Side-chain changes in a minibinder against a bacterial phosphatase

The starting design is a 63-residue minibinder that lays two helices against a bacterial phosphatase.

Target sequence: MQNGLIDFGQPQGCLKFYAESLNMNILFVCSRNQWRSPTAEHVFRNRQSISVRSAGTSPNAKRTVSIKDILWADQIMVMEHKHRNRLQAMFPRALQHKTILVLDIPDDYQYMDEELVGILKQCVEPHLP

Starting design: VQNYSAADRENLRFLLSVLRPFLEDAQRAYANSGGDSGAGRAEKRKRVERLTTHAQRIERQLQ

Predicted complex (target, then binder):
Amino acid sequence: MQNGLIDFGQPQGCLKFYAESLNMNILFVCSRNQWRSPTAEHVFRNRQSISVRSAGTSPNAKRTVSIKDILWADQIMVMEHKHRNRLQAMFPRALQHKTILVLDIPDDYQYMDEELVGILKQCVEPHLP
Amino acid sequence: VQNYSAADRENLRFLLSVLRPFLEDAQRAYANSGGDSGAGRAEKRKRVERLTTHAQRIERQLQ
């Protein structure tokens, strides 16, 4: 019943509409997932049109990055160049077609530091829908 | 000094422009800290030093 599919919101038209309104999935990464990346996650948690997660590259991180996170992410934002290098070494095939943005934010801030929050808002905003 | 792509260098210039207002605000706060406690002034100095070091690091990557 192909005509019935057309009459009840054609799958192609519905998929096209939903695809144009889909969220962007953003993964924030630092080493330990203690201060910088959880701050970024909190700051952007309620922003429309995006979904956010944070993780760390260290096996001792609060939440260590997994392949599931890499595959989930549309955009990966790391705090330092060393985090990009670590992710590329850990997941070379999964990152083959993904861009990693380096925010260049040093390990000088604790969770929700007001200066860190302000810098994150300015650095990340241009990359959001 | 590493060789960065044109896109990486453009992003570094953007990040430096983001930091500049924060550094200026920190410098102003420290310059105006004569009435603060010793701890309050030291905290403001720490902010200036942190942001200065950060901005200088980005500048060196752009050279």

All structures and binding outcomes described here come from computation rather than measurement.

The binder's first helix presents F14, L15, V18, L19 and F22 to a largely nonpolar target surface that includes L103, G118, I119, Q122, C123 and P126. Earlier in the binder, N11 hydrogen bonds to the backbone of target V102, D8 pairs with target R84, and the loop residue Y4 rests on target H81.

The second helix meets a more acidic surface. Binder R47, R50 and L51 gather around target E115, with R50 also reaching target D108 and Y109. Binder H54 and R57 engage target D104. Each candidate is compared with the parent sequence, meaning the best design so far.

1. Y4T/F22Y is far less likely to bind than the starting design, by the model. In the binder's loop, the short threonine gives up the contact with target H81. On the first helix, Y22 still lies against target G118 and I119, but hydrogen bonds to Q122 where phenylalanine packed against it. Binder R50 also loses its hydrogen bond to the target D108 backbone. Either change could be responsible, and neither is kept.

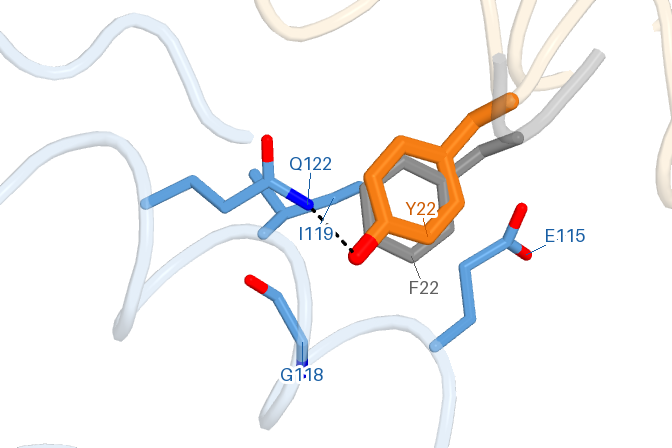
F22Y beside target E115, G118, I119 and Q122, with the old side chain in gray, the new one in orange and target residues in blue. Each close-up shows one of several predicted models, with close polar atoms joined by dashes; the text goes by what most predictions agree on, which may be fewer bonds.

2. Q61K makes the design more likely to bind, by the model. Near the end of the second helix, glutamine only grazes target D104, whereas lysine forms a salt bridge with it. Binder L12 also settles against that aspartate. Replacing a neutral amide with a flexible, positive side chain beside a carboxylate plausibly explains the gain. This candidate becomes the parent sequence.

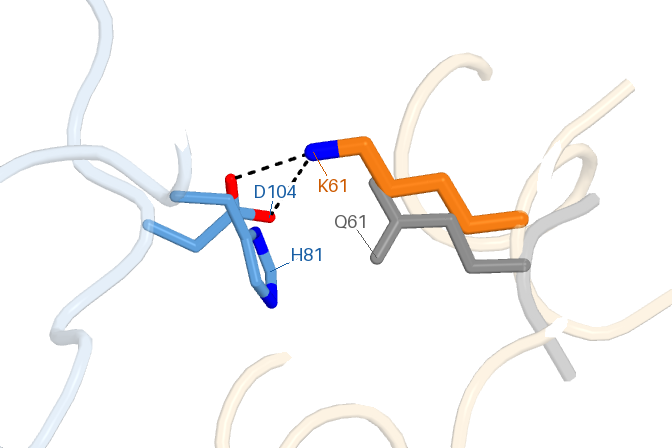
Q61K shown with target H81 and D104.

3. With F22P, the model finds binding far less likely. The phenylalanine ring covers target G118, I119 and Q122, while proline leaves that patch and merely brushes target E115. Proline also lacks the backbone NH that a helix uses for hydrogen bonding, so distortion of the first helix may add to the cost of losing the ring. New contacts elsewhere, including binder V18 against target I119, do not compensate.

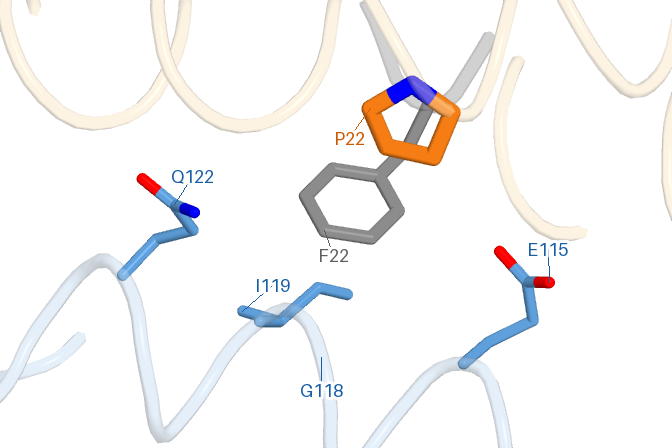
F22P with target E115, G118, I119 and Q122.

4. The pair N11A/R50Q leaves the candidate much less likely to bind, by the model. In the parent sequence, N11 hydrogen bonds to the target V102 backbone. Binder R50 bonds to the target D108 backbone, lies against D108 and Y109, and forms salt bridges with D113 and E115. Alanine has no side-chain hydrogen bond to offer and glutamine has no charge, so each helix may lose an anchor. The candidate cannot be placed reliably on the target, which leaves its new contacts unknown.

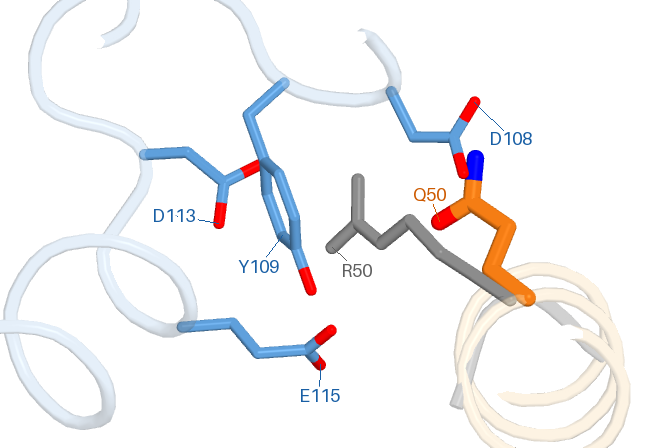
R50Q laid onto the parent sequence's pose, with target D108, Y109, D113 and E115.

5. L15F is less likely to bind, according to the model. This first-helix leucine sits against target L103 and C123. Phenylalanine keeps those contacts and also reaches target V102, but binder N11 loses its hydrogen bond to the V102 backbone. The larger ring may crowd its neighbor, buying extra packing at the expense of a polar contact. The parent sequence keeps leucine.

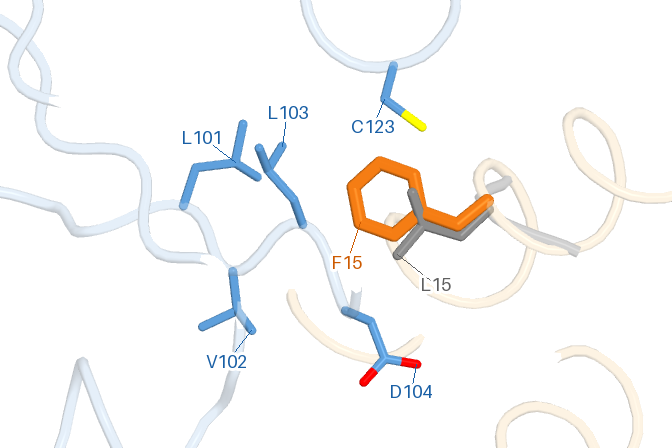
L15F among target L101, V102, L103, D104 and C123.

6. For L15F/L51S, predicted binding is far less likely. The parent's L15 meets target L103 and C123, and its L51, on the second helix, leans on target E115. No dependable arrangement emerges for the changed complex. Since L15F alone costs less, the serine appears to add damage in this background. Small, polar and less suited to a helix than leucine, it may weaken both the interface and the binder's own fold.

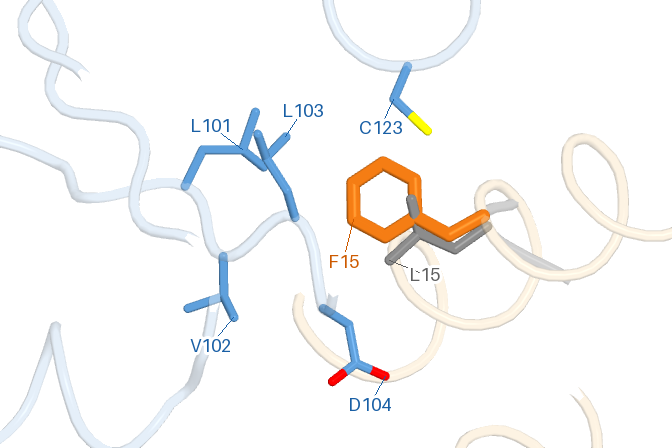
The L15F change of this pair, with target L101, V102, L103, D104 and C123.

7. The model rates R50P far less likely to bind. Proline still touches target D108 and Y109, but has neither arginine's hydrogen bond to the D108 backbone nor its salt bridges to D113 and E115. On the other helix, binder D8 and N11 lose their links to target R84 and V102. Such distant losses suggest that proline in the second helix shifts the way the whole binder sits.

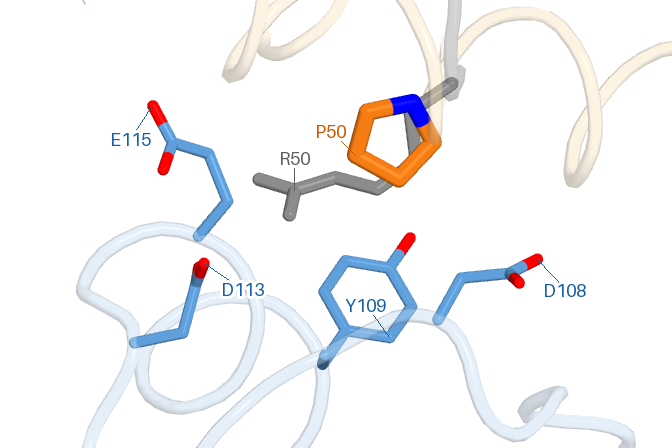
R50P beside target D108, Y109, D113 and E115.

8. F22N gives a candidate that is much less likely to bind, by the model. Asparagine hydrogen bonds to target Q122 but abandons the ring's packing on G118 and I119, and binder R50 loses its salt bridge to target E115. Glycine has no side chain, so G118 leaves a flat spot on the target helix where a ring can lie. A small polar group seems a poor substitute there.

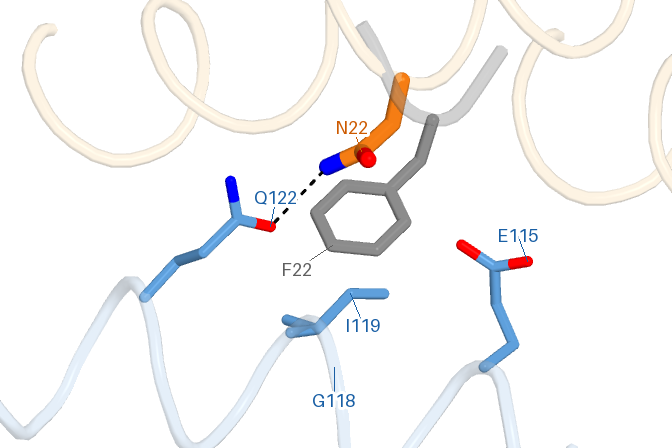
F22N shown against target E115, G118, I119 and Q122.

9. F14H is about as likely to bind as the parent sequence, by the model. On the first helix, phenylalanine contacts target C123 and P126. Histidine keeps P126 and exchanges the C123 contact for a hydrogen bond to the target Q122 backbone. Meanwhile binder N11 gains contact with target L101, and binder F22 loses it with Q122. The gains and losses seem to balance, and the change is not carried forward.

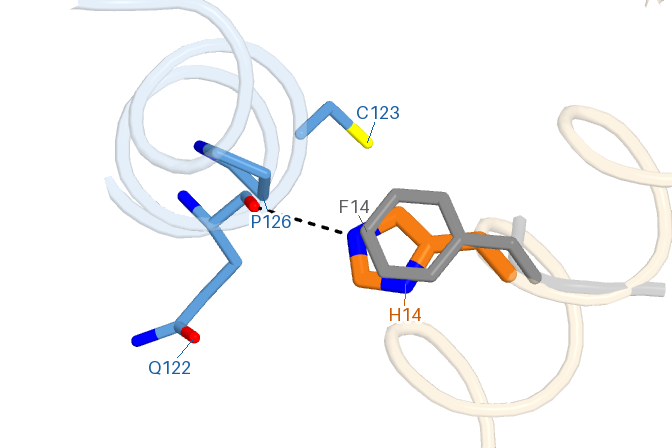
F14H with target Q122, C123 and P126.

10. Together, F14H/H54Q make binding less likely in the model. On the second helix, Q54 stays against target P106 but hydrogen bonds to target Y109 in place of the D104 backbone. Binder H14 now only skims the target, binder L12 leaves D104, and binder R50 loses its bond to the target D108 backbone. Because F14H alone is neutral, H54Q or its combination with H14 is the likely cause, perhaps through a looser hold on this target loop.

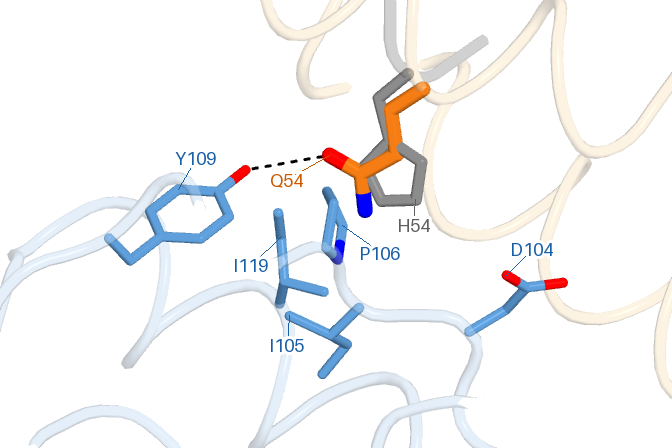
H54Q among target D104, I105, P106, Y109 and I119.

11. T53R/I58V is more likely to bind, by the model. Both changes lie on the second helix. Binder T53 has no lasting contact with the target, and R53 only just reaches target D108. Isoleucine and valine at binder position 58 both sit at the fringe of target D104, and binder L15 loses contact with target C123. These contacts do not explain the gain. Added positive charge near an acidic loop may help, but neither change is tested alone. Both join K61 in the new parent sequence.

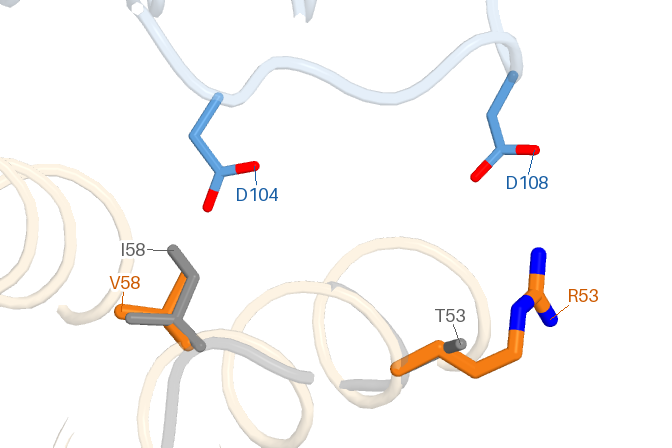
T53R and I58V with target D104 and D108.

12. By the model, H54R/K61Q is far less likely to bind. The parent's H54 bonds to the target D104 backbone and rests on P106, while its K61 pairs with the D104 side chain. The candidate's placement is too uncertain to read contacts from. Returning to Q61 removes a charge that helped earlier, and the long arginine may fit poorly where histidine sat, but their effects cannot be separated.

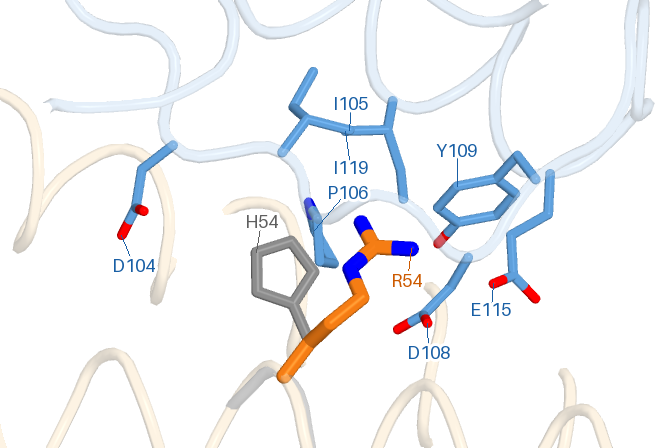
H54R laid onto the parent sequence's pose, with nearby target residues including D104, P106, D108 and Y109.

13. The charge reversal R50E makes predicted binding much less likely. Arginine here bridges to target D113 and E115 and holds the loop at D108 and Y109, whereas the glutamate candidate finds no trustworthy position on the target. Repulsion among carboxylates is a reasonable explanation. Taken with the proline and glutamine candidates, this suggests that the site depends on arginine's charge and reach.

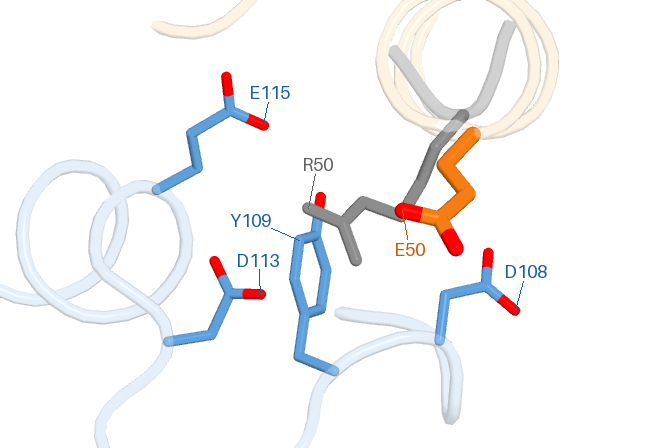
R50E with target D108, Y109, D113 and E115.

14. The candidate carrying N11M/R53W is far less likely to bind, by the model. Methionine lies against target L103 but cannot supply asparagine's hydrogen bond to the V102 backbone. Tryptophan rests on target P106, replacing an arginine at the edge of D108, and binder R57 gains a salt bridge to target D104. Both changes trade polar character for nonpolar contact, which may suit this target loop poorly, though the share of each is unknown.

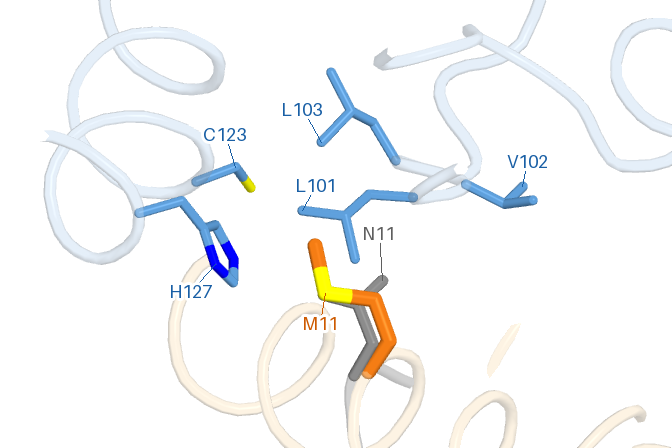
N11M beside target L101, V102, L103, C123 and H127.

15. With V18F, the design is much less likely to bind in the model. Valine on the first helix fits against target Q122 and C123. Phenylalanine keeps these and adds target I119, while on the second helix binder R47 gains a salt bridge to target E115 and binder R50 loses its bond to the target D108 backbone. The ring may be too bulky for the space, so that the binder sits less well despite the added contacts.

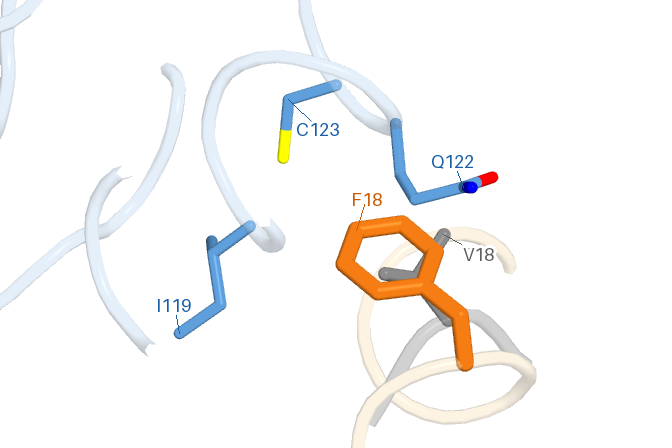
V18F against target I119, Q122 and C123.

16. V18Y is far less likely to bind than the parent sequence, by the model. Tyrosine gives up valine's contact with target C123, spreads over G118, I119 and Q122, and hydrogen bonds to the G118 backbone. This is the patch that binder F22 occupies, and F22 loses its contact with Q122. As with phenylalanine, excess size at position 18 is the probable problem.

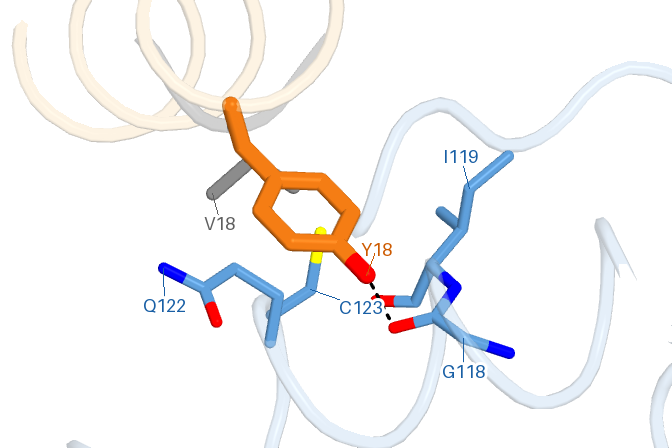
V18Y with target G118, I119, Q122 and C123.

The best design overall is candidate 11, which carries T53R/I58V/Q61K. By the model, it is far more likely to bind than the starting design, and its interface is predicted with confidence.

Final design: VQNYSAADRENLRFLLSVLRPFLEDAQRAYANSGGDSGAGRAEKRKRVERLTRHAQRVERKLQ

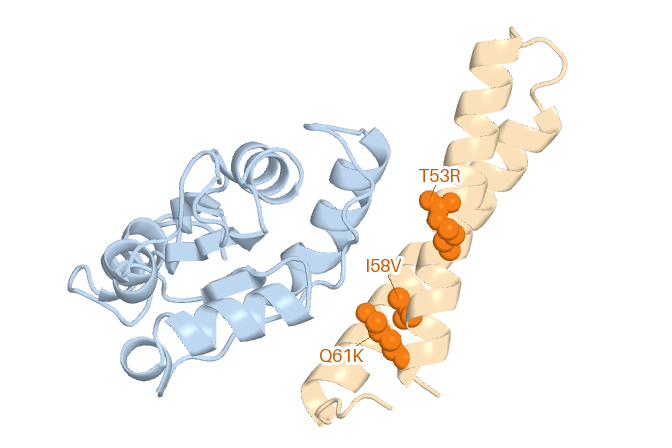
The whole final complex, with the target in pale blue, the binder in pale orange and side chains that differ from the start as orange spheres.

On the binder's first helix, the predictions favor nonpolar side chains of the right size: phenylalanine at 22 over target G118, I119 and Q122, a compact valine at 18, and leucine rather than phenylalanine at 15. Binder position 14 is more tolerant, accepting histidine when changed alone. Binder Y4, N11 and L51 look worth keeping, although each is tested only alongside another change.

On the second helix, they favor positive charge toward the target's acidic residues and hydrogen bonds to its loop backbone. That means binder R50 toward target D108, D113 and E115, binder K61 toward target D104, and binder H54 on the D104 backbone, with binder R53 and V58 favored as a pair. They argue against proline at 22 or 50, a negative charge at 50, a small polar residue at 22 and aromatic bulk at 18.